A binder for this site must cover a small hydrophobic patch while accommodating charge of both signs: lysine and arginine on the target's loops and strands, and glutamate on its helical surface. The target is a DUF6538 domain-containing protein from Vibrionaceae, and the binder is a helical minibinder of 75 residues.

Target sequence: MKYLSLTAKGIWHFRFQVPSRFQHLFKNRKEIKRSLRTSDLNNAKVGALSLELEIRKIMSEGLPTFEALLRN

Starting binder sequence: SLRERIRRAWRVVARRLGMSDEERADRIARGERAAERDRAMVEDFASRVETGSGAEIRGAALIFRLEVEELEEQQ

Structure prediction before any mutation:
């Protein structure tokens, strides 16, 4: 599963690399990491998809508007 | 509404750290290192809410949520 990483303890983690143009939205983090607190791959997949969607919606909202582009 | 949701999330975070506002103030006055870290995290979030666009607020809220979860894991 994309963005999933399994630790030595058998717990799934989510890792997402933030494109540089959007890092300012996320406290200048280059990577968003989080324990999914489960060893169950199916539960991990659901958690990872939910986080990916949330992150991508935020980035989509952060794109410049047509009017903002015109001002530059 | 978005700012109201973030304000409520801030109150939830304080409660999940197991401190009332008065207790937190007392610990800060005593120089507690953990309380200083919690205060700095909350102040940074509040600042981003005051100055940010909708996307910046939503992104800051996501990161704030993850930071709280990390603190819970350390306890």

Every structure and every effect on binding described here comes from computation, not experiment.

## Variant 1

Do R48E and E67L together help or harm binding? They are predicted to help, and the variant becomes the running best.

On binder helix 3, E48 forms a salt bridge with target K27, where arginine only rested against it. On helix 4, L67 gives up salt bridges to target K27 and R29 and just grazes R29. Binder A55 also gains contact with target L25. This comparison cannot assign the gain to either edit.

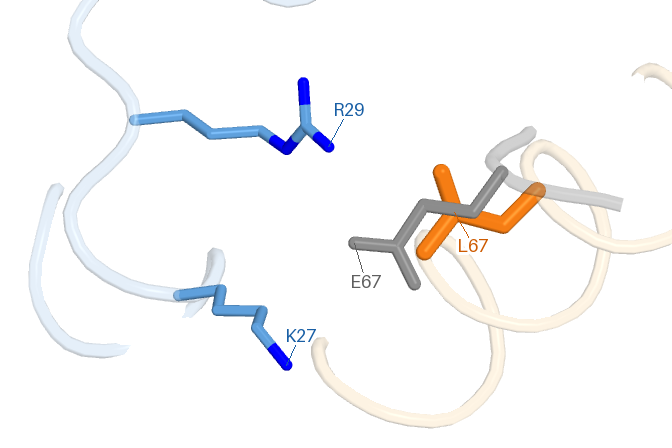
E67L beside target K27 and R29, with the old side chain gray, the new one orange and target residues blue. Only one of the repeated predictions is pictured each time, with dashes for its possible hydrogen bonds; the description keeps to bonds found in a majority of the models.

## Variant 2

Do A55L and E69K make the binder less effective? Yes, far less effective in the prediction.

In the running best, A55 on helix 4 lies against target L25 and E61, and binder E69 pairs with target R34. The variant cannot be placed reliably. Crowding at 55 and charge repulsion at 69 are both plausible causes.

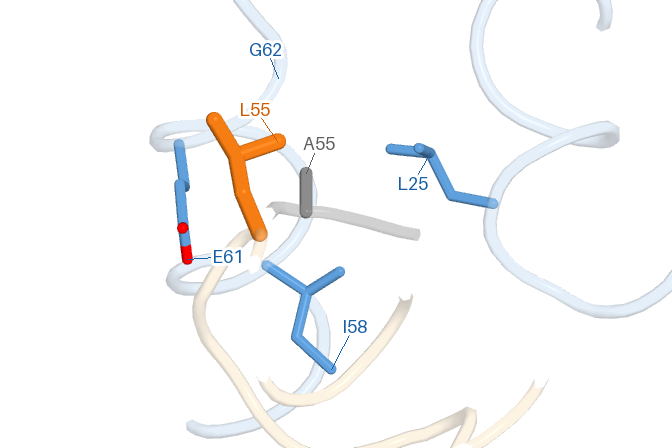
A55L laid onto the earlier design's pose, near target L25, I58, E61 and G62.

## Variant 3

Is E48R harmful or helpful to the complex? It is predicted to be helpful and is carried forward.

The restored arginine leans against target K27, replacing glutamate's salt bridge. The contacts do not explain why losing an opposite-charge pair helps. The running best now differs from the start only by E67L, so that edit appears favorable by itself.

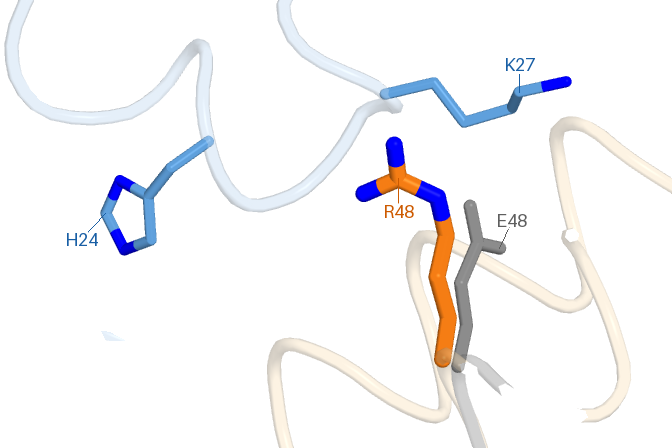
E48R with target H24 and K27.

## Variant 4

How does the variant with L2I and G59A bind compared with the running best? It is predicted to bind much more weakly.

Position 2, on binder helix 1, has no steady contact either way. On helix 4, G59 skims target L25, F26 and I58, and alanine presses against them. Meanwhile binder E56 loses target L25, and binder I63 loses target R29 and I32. The added methyl may wedge the helix away, although L2I could contribute.

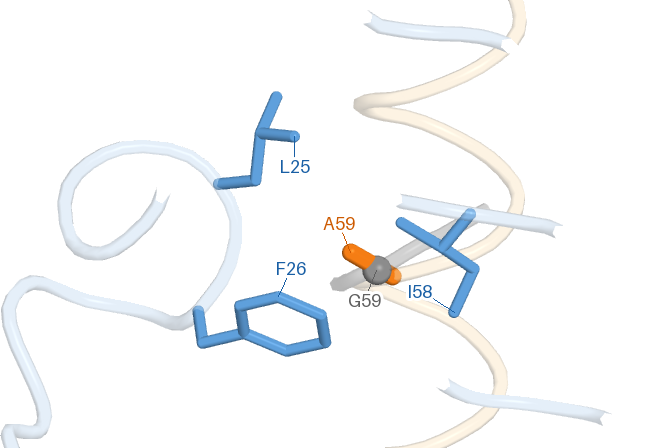
G59A among target L25, F26 and I58.

## Variant 5

With L67F and E69R swapped in, does the binder hold the target any differently? Yes, its predicted hold is far weaker.

Binder L67 previously brushed target K27 and R29, while binder E69 paired with target R34. No dependable bound arrangement emerges. Arginine at 69 may repel R34, and the larger ring at 67 may fit poorly.

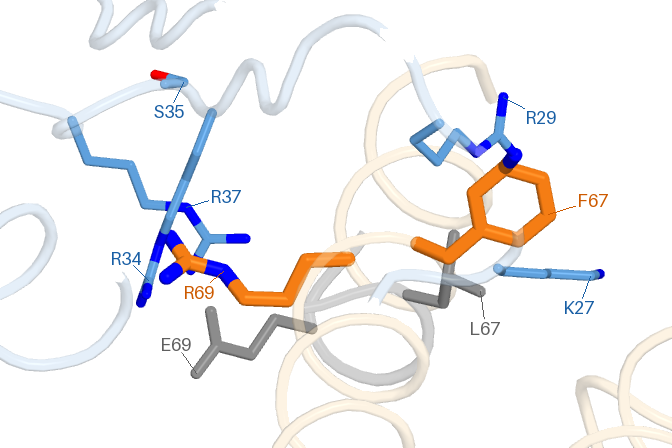
E69R and L67F with target K27, R29, R34, S35 and R37.

## Variant 6

Is binding impaired by R37L and L67E? Not at all; predicted binding is greatly enhanced, and both edits are kept.

Binder E67 lies along target K27 and regains salt bridges with K27 and R29. Binder position 37, on helix 2, has no steady target contact before or after. The bridges are a tempting explanation, but removing them was favorable earlier, which points to a role for R37L.

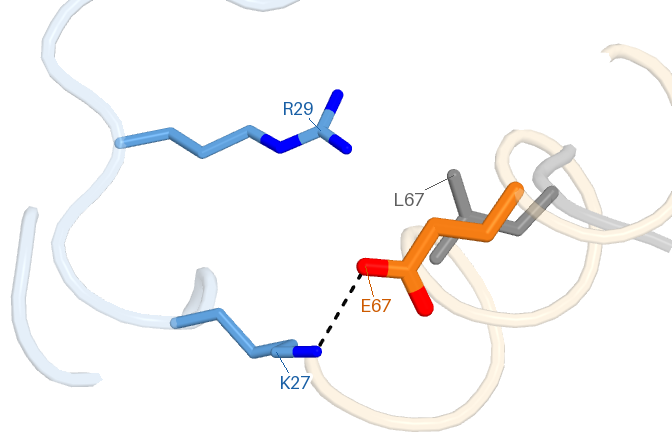
L67E beside target K27 and R29.

## Variant 7

Do R48G and G59L help or harm binding? They harm predicted binding severely.

Glycine removes the side chain that rested on target K27, while leucine adds bulk where binder G59 sat close to target L25, F26 and I58. The variant's placement is uncertain, so crowding at 59 is only an inference, and glycine might also loosen helix 3.

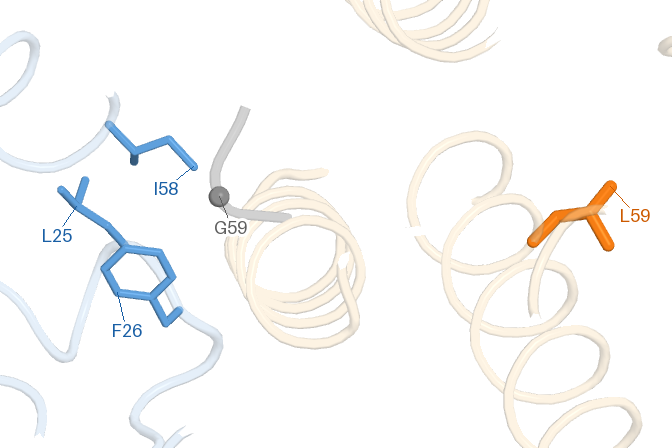
G59L laid onto the earlier design's pose, with target L25, F26 and I58.

## Variant 8

Do D44E and L66A leave the binder less effective? Yes, its computed binding is far poorer.

D44, on binder helix 3, formed a salt bridge with target K27, and L66, on helix 4, lay against target R34. One edit lengthens an acid and the other removes hydrophobic surface. Either could matter, and there is no trustworthy pose to inspect.

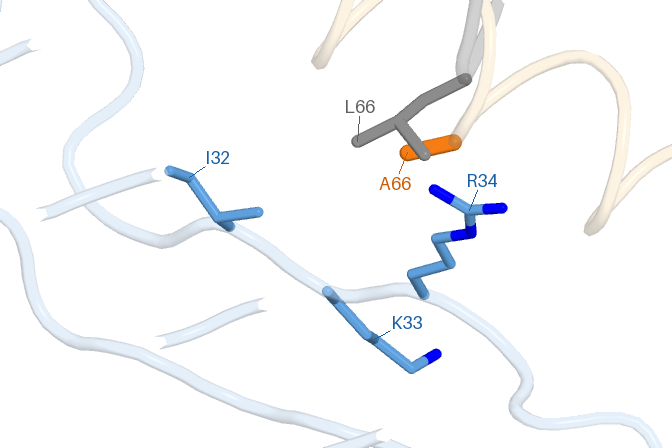
L66A near target I32, K33 and R34.

## Variant 9

Are I63A and E67D harmful or helpful to the complex? They are predicted to be very harmful.

I63, on binder helix 4, reaches target F26, K27, R29 and I32, whereas alanine reaches only K27. D67 keeps the salt bridges to target K27 and R29. Binder D44 loses its bridge to K27, and binder A60 gains a backbone hydrogen bond with target L25. Lost packing at 63 is a likely cause, though it is not isolated.

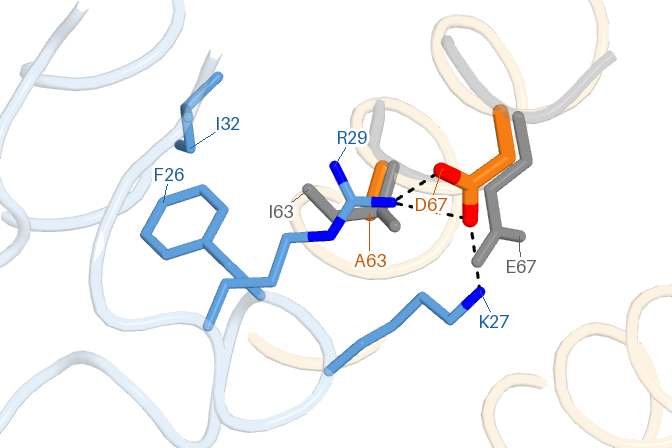
I63A and E67D with target F26, K27, R29 and I32.

## Variant 10

How does the variant with A55Y and G59V compare with the running best? It is expected to bind far more weakly.

Binder A55 nestled against target L25 and E61, with a backbone hydrogen bond to E61, and G59 lay close to the hydrophobic patch. Both edits enlarge small residues and may prevent that close approach, but no reliable complex shows the new contacts.

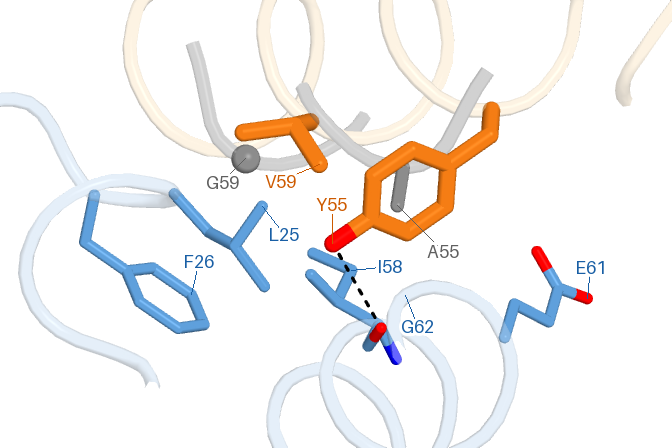
A55Y and G59V with target L25, F26, I58, E61 and G62.

## Variant 11

If R48D and R65N are swapped in, does the binder's hold change? Yes, the modelled hold weakens sharply.

D48 gains a salt bridge with target K27. On helix 4, R65 paired with target E54 despite the nearby positive charge of target R34, while N65 makes no lasting contact. Binder R58 picks up E54, and binder I63 loses target I32. As with E48, an acid bridging to K27 is no guarantee of improvement.

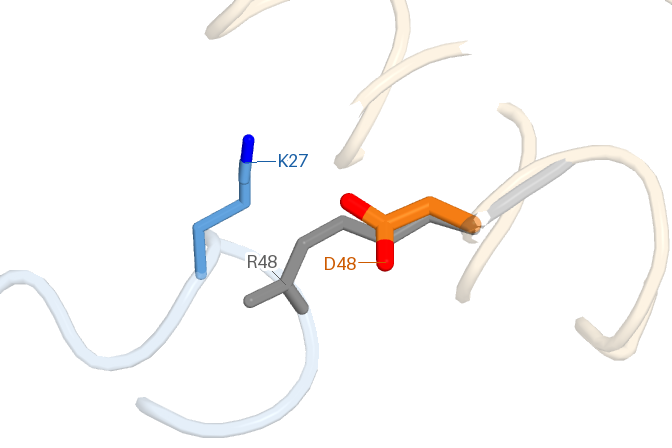
R48D beside target K27.

## Variant 12

Is binding impaired by G54N and A55Y? Yes, predicted binding is badly impaired.

On helix 4, N54 loses glycine's faint contact with target E61. Y55 keeps target L25 and E61, adds target G62 and hydrogen bonds to the E61 backbone. These contacts do not explain so large a loss; strain from either larger residue is possible.

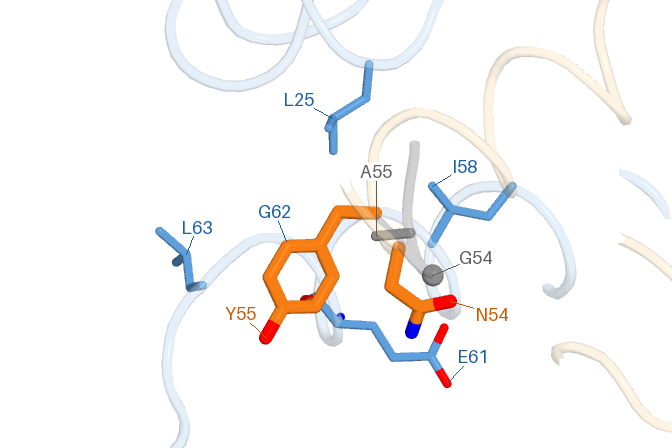
A55Y and G54N with target L25, I58, E61, G62 and L63.

## Variant 13

Does L62I help or harm binding? It does great harm to predicted binding.

Leucine on helix 4 sits against target F26 and I58. Isoleucine keeps I58 but trades F26 for target E54. Binder R58 gains packing against target E61, yet binder A55, I63 and E67 lose interactions with target E61, I32 and R29, respectively. Branching nearer the backbone probably fits this patch poorly, even at equal size.

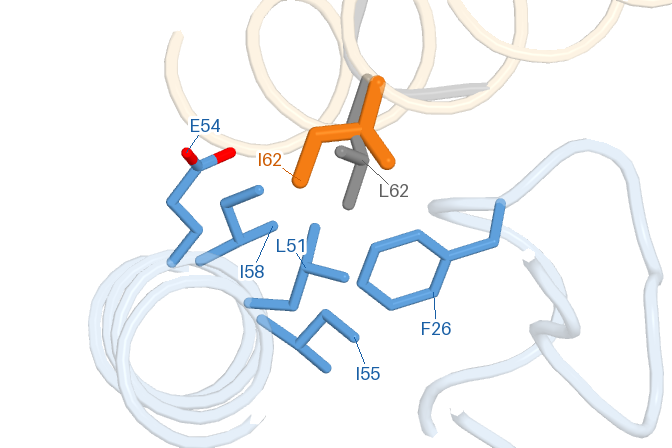
L62I among target F26, L51, E54, I55 and I58.

## Variant 14

Do L37R and R48Y make the binder less effective? Yes, it is predicted to be less effective.

Tyrosine rests on target K27 as arginine did, and binder position 37 still has no steady contact. Binder E56 gains target H24, while binder A55 loses its backbone hydrogen bond to target E61. These shifts do not reveal which edit is responsible.

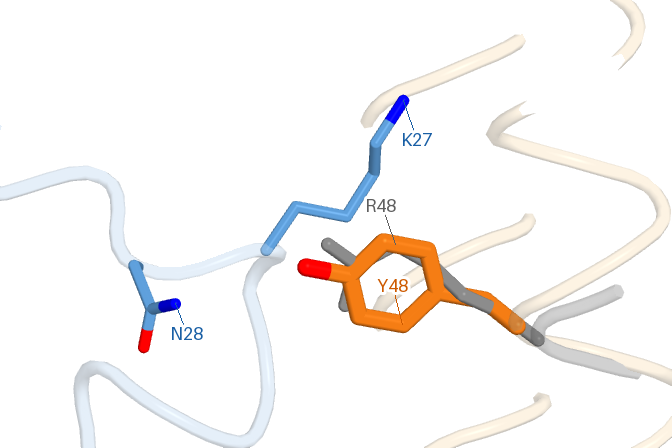
R48Y near target K27 and N28.

## Variant 15

Is E73D harmful or helpful to the complex? Neither; it is predicted to be roughly neutral, and the running best keeps E73.

On helix 4, glutamate both lies against target R37 and forms a salt bridge with it. The shorter aspartate retains only the bridge, suggesting that the extra packing matters little.

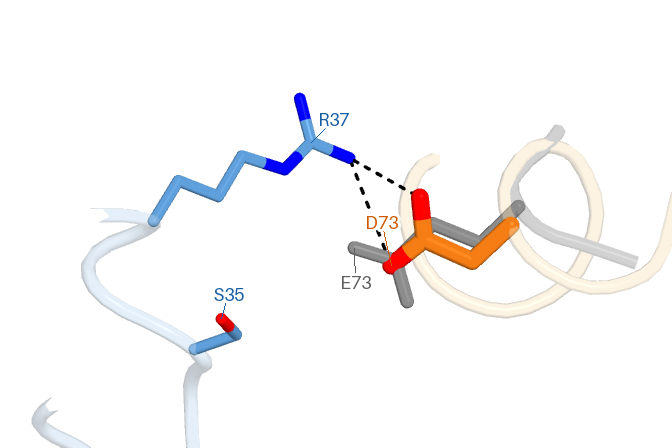
E73D with target S35 and R37.

## Variant 16

How does the variant with A60G and E67D bind relative to the running best? Its modelled binding is much weaker.

On helix 4, A60 lightly touched target L25, and E67 bridged to target K27 and R29. The variant has no well-defined bound position. Glycine and aspartate both favor helices less than the residues they replace, so helix 4 may be destabilized.

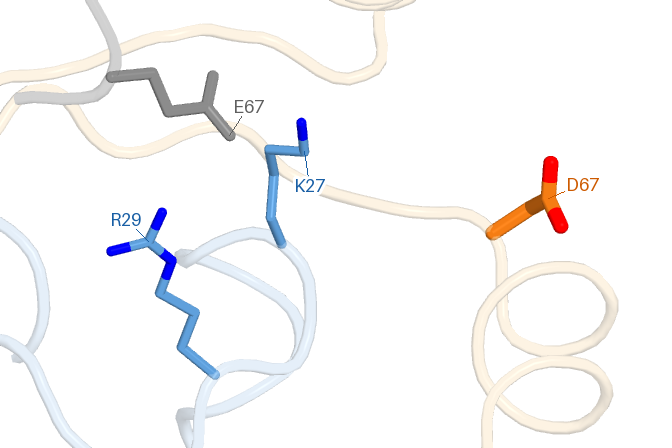
E67D laid onto the earlier design's pose, beside target K27 and R29.

## Variant 17

With E69M swapped in, does the binder hold on any differently? Yes, its predicted hold is weaker.

Methionine still lies against target R34 but cannot form glutamate's salt bridge. Because this edit stands alone, it suggests that negative charge here supplies something nonpolar contact does not replace.

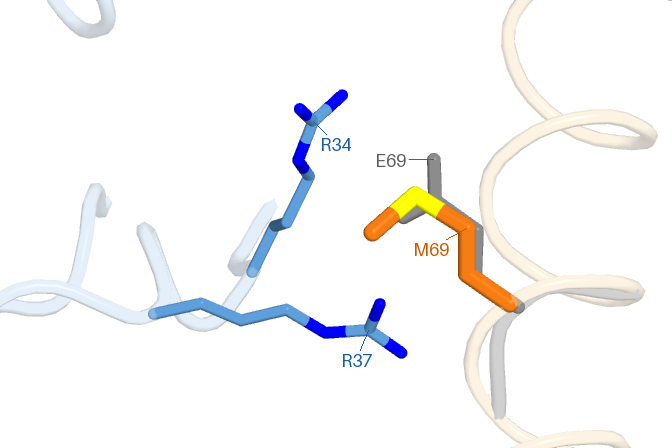
E69M with target R34 and R37.

## Variant 18

Is binding impaired by G59N and L62A? Yes, heavily, according to the prediction.

Binder G59 and L62 both faced target F26 and I58. Asparagine brings polar bulk toward that hydrophobic surface, and alanine removes most of the side chain covering it. Either could explain the loss, but the new contacts cannot be determined with confidence.

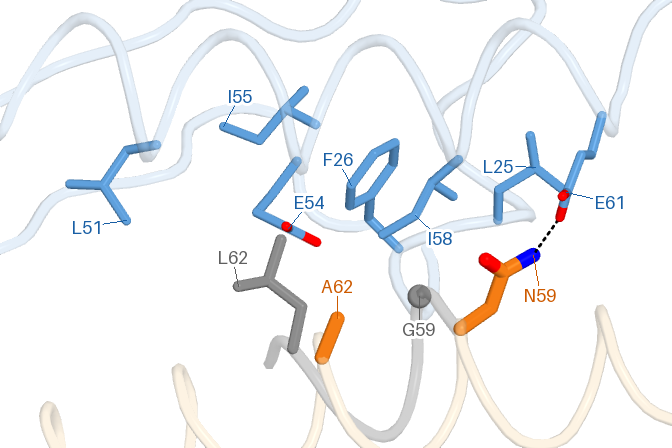
L62A and G59N with target residues including L25, F26, E54 and I58.

## Variant 19

Does R65P help or harm binding? It is predicted to harm binding greatly.

Proline loses the salt bridge to target E54. Binder E70 replaces E67 as the partner of target R29, binder A55 loses its hydrogen bond to target E61, and binder E73 loses packing against target R37. Proline lacks a backbone amide hydrogen, so these scattered changes may reflect a distorted helix 4.

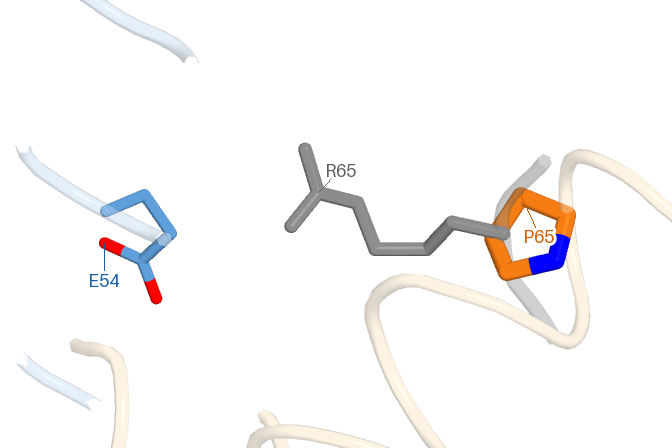
R65P near target E54.

## What the target wants

The overall best design is variant 6: SLRERIRRAWRVVARRLGMSDEERADRIARGERAAELDRAMVEDFASRVETGSGAEIRGAALIFRLEVEELEEQQ

It is predicted to bind far better than the start, with a confidently modelled interface. Since positions 48 and 67 revert, its only net edit is R37L. That binder residue has no steady target contact, so contacts do not explain the gain; an effect on the binder's own fold is one possibility.

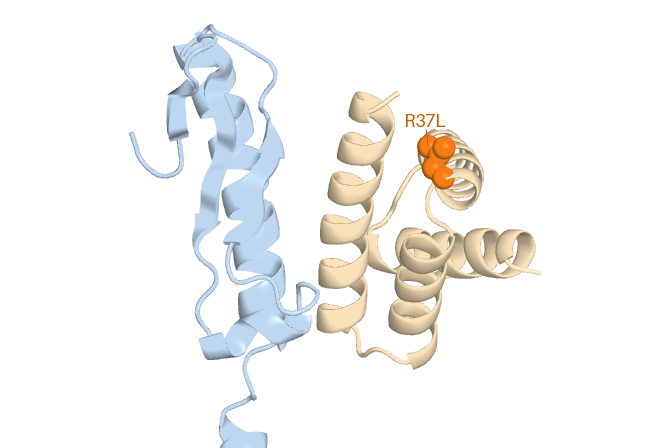
The final complex, with the target pale blue, the binder pale orange and the R37L side chain as orange spheres.

The predictions favor an interface carried by an intact helix 4. At its center, binder L62 and I63 cover the patch around target F26, I32 and I58, with leucine's shape preferred to isoleucine's at 62. Small A55 and G59 appear to allow a close approach, and L66 lies against target R34.

Around that center, the favored design pairs binder D44, E67, E69 and E73 with target K27, R29, R34 and R37, and binder R58 and R65 with target E61 and E54. Glutamate beats methionine at 69, while either acid serves at 73. Position 67 is less settled, since leucine also does well there. Arginine is favored over glutamate at binder position 48, and leucine over arginine at 37.

The predictions disfavor proline at 65. They also caution against bulk at 55 or 59, alanine at 62, 63 or 66, aspartate at 67 and positive charge at 69, although these warnings rest on paired edits.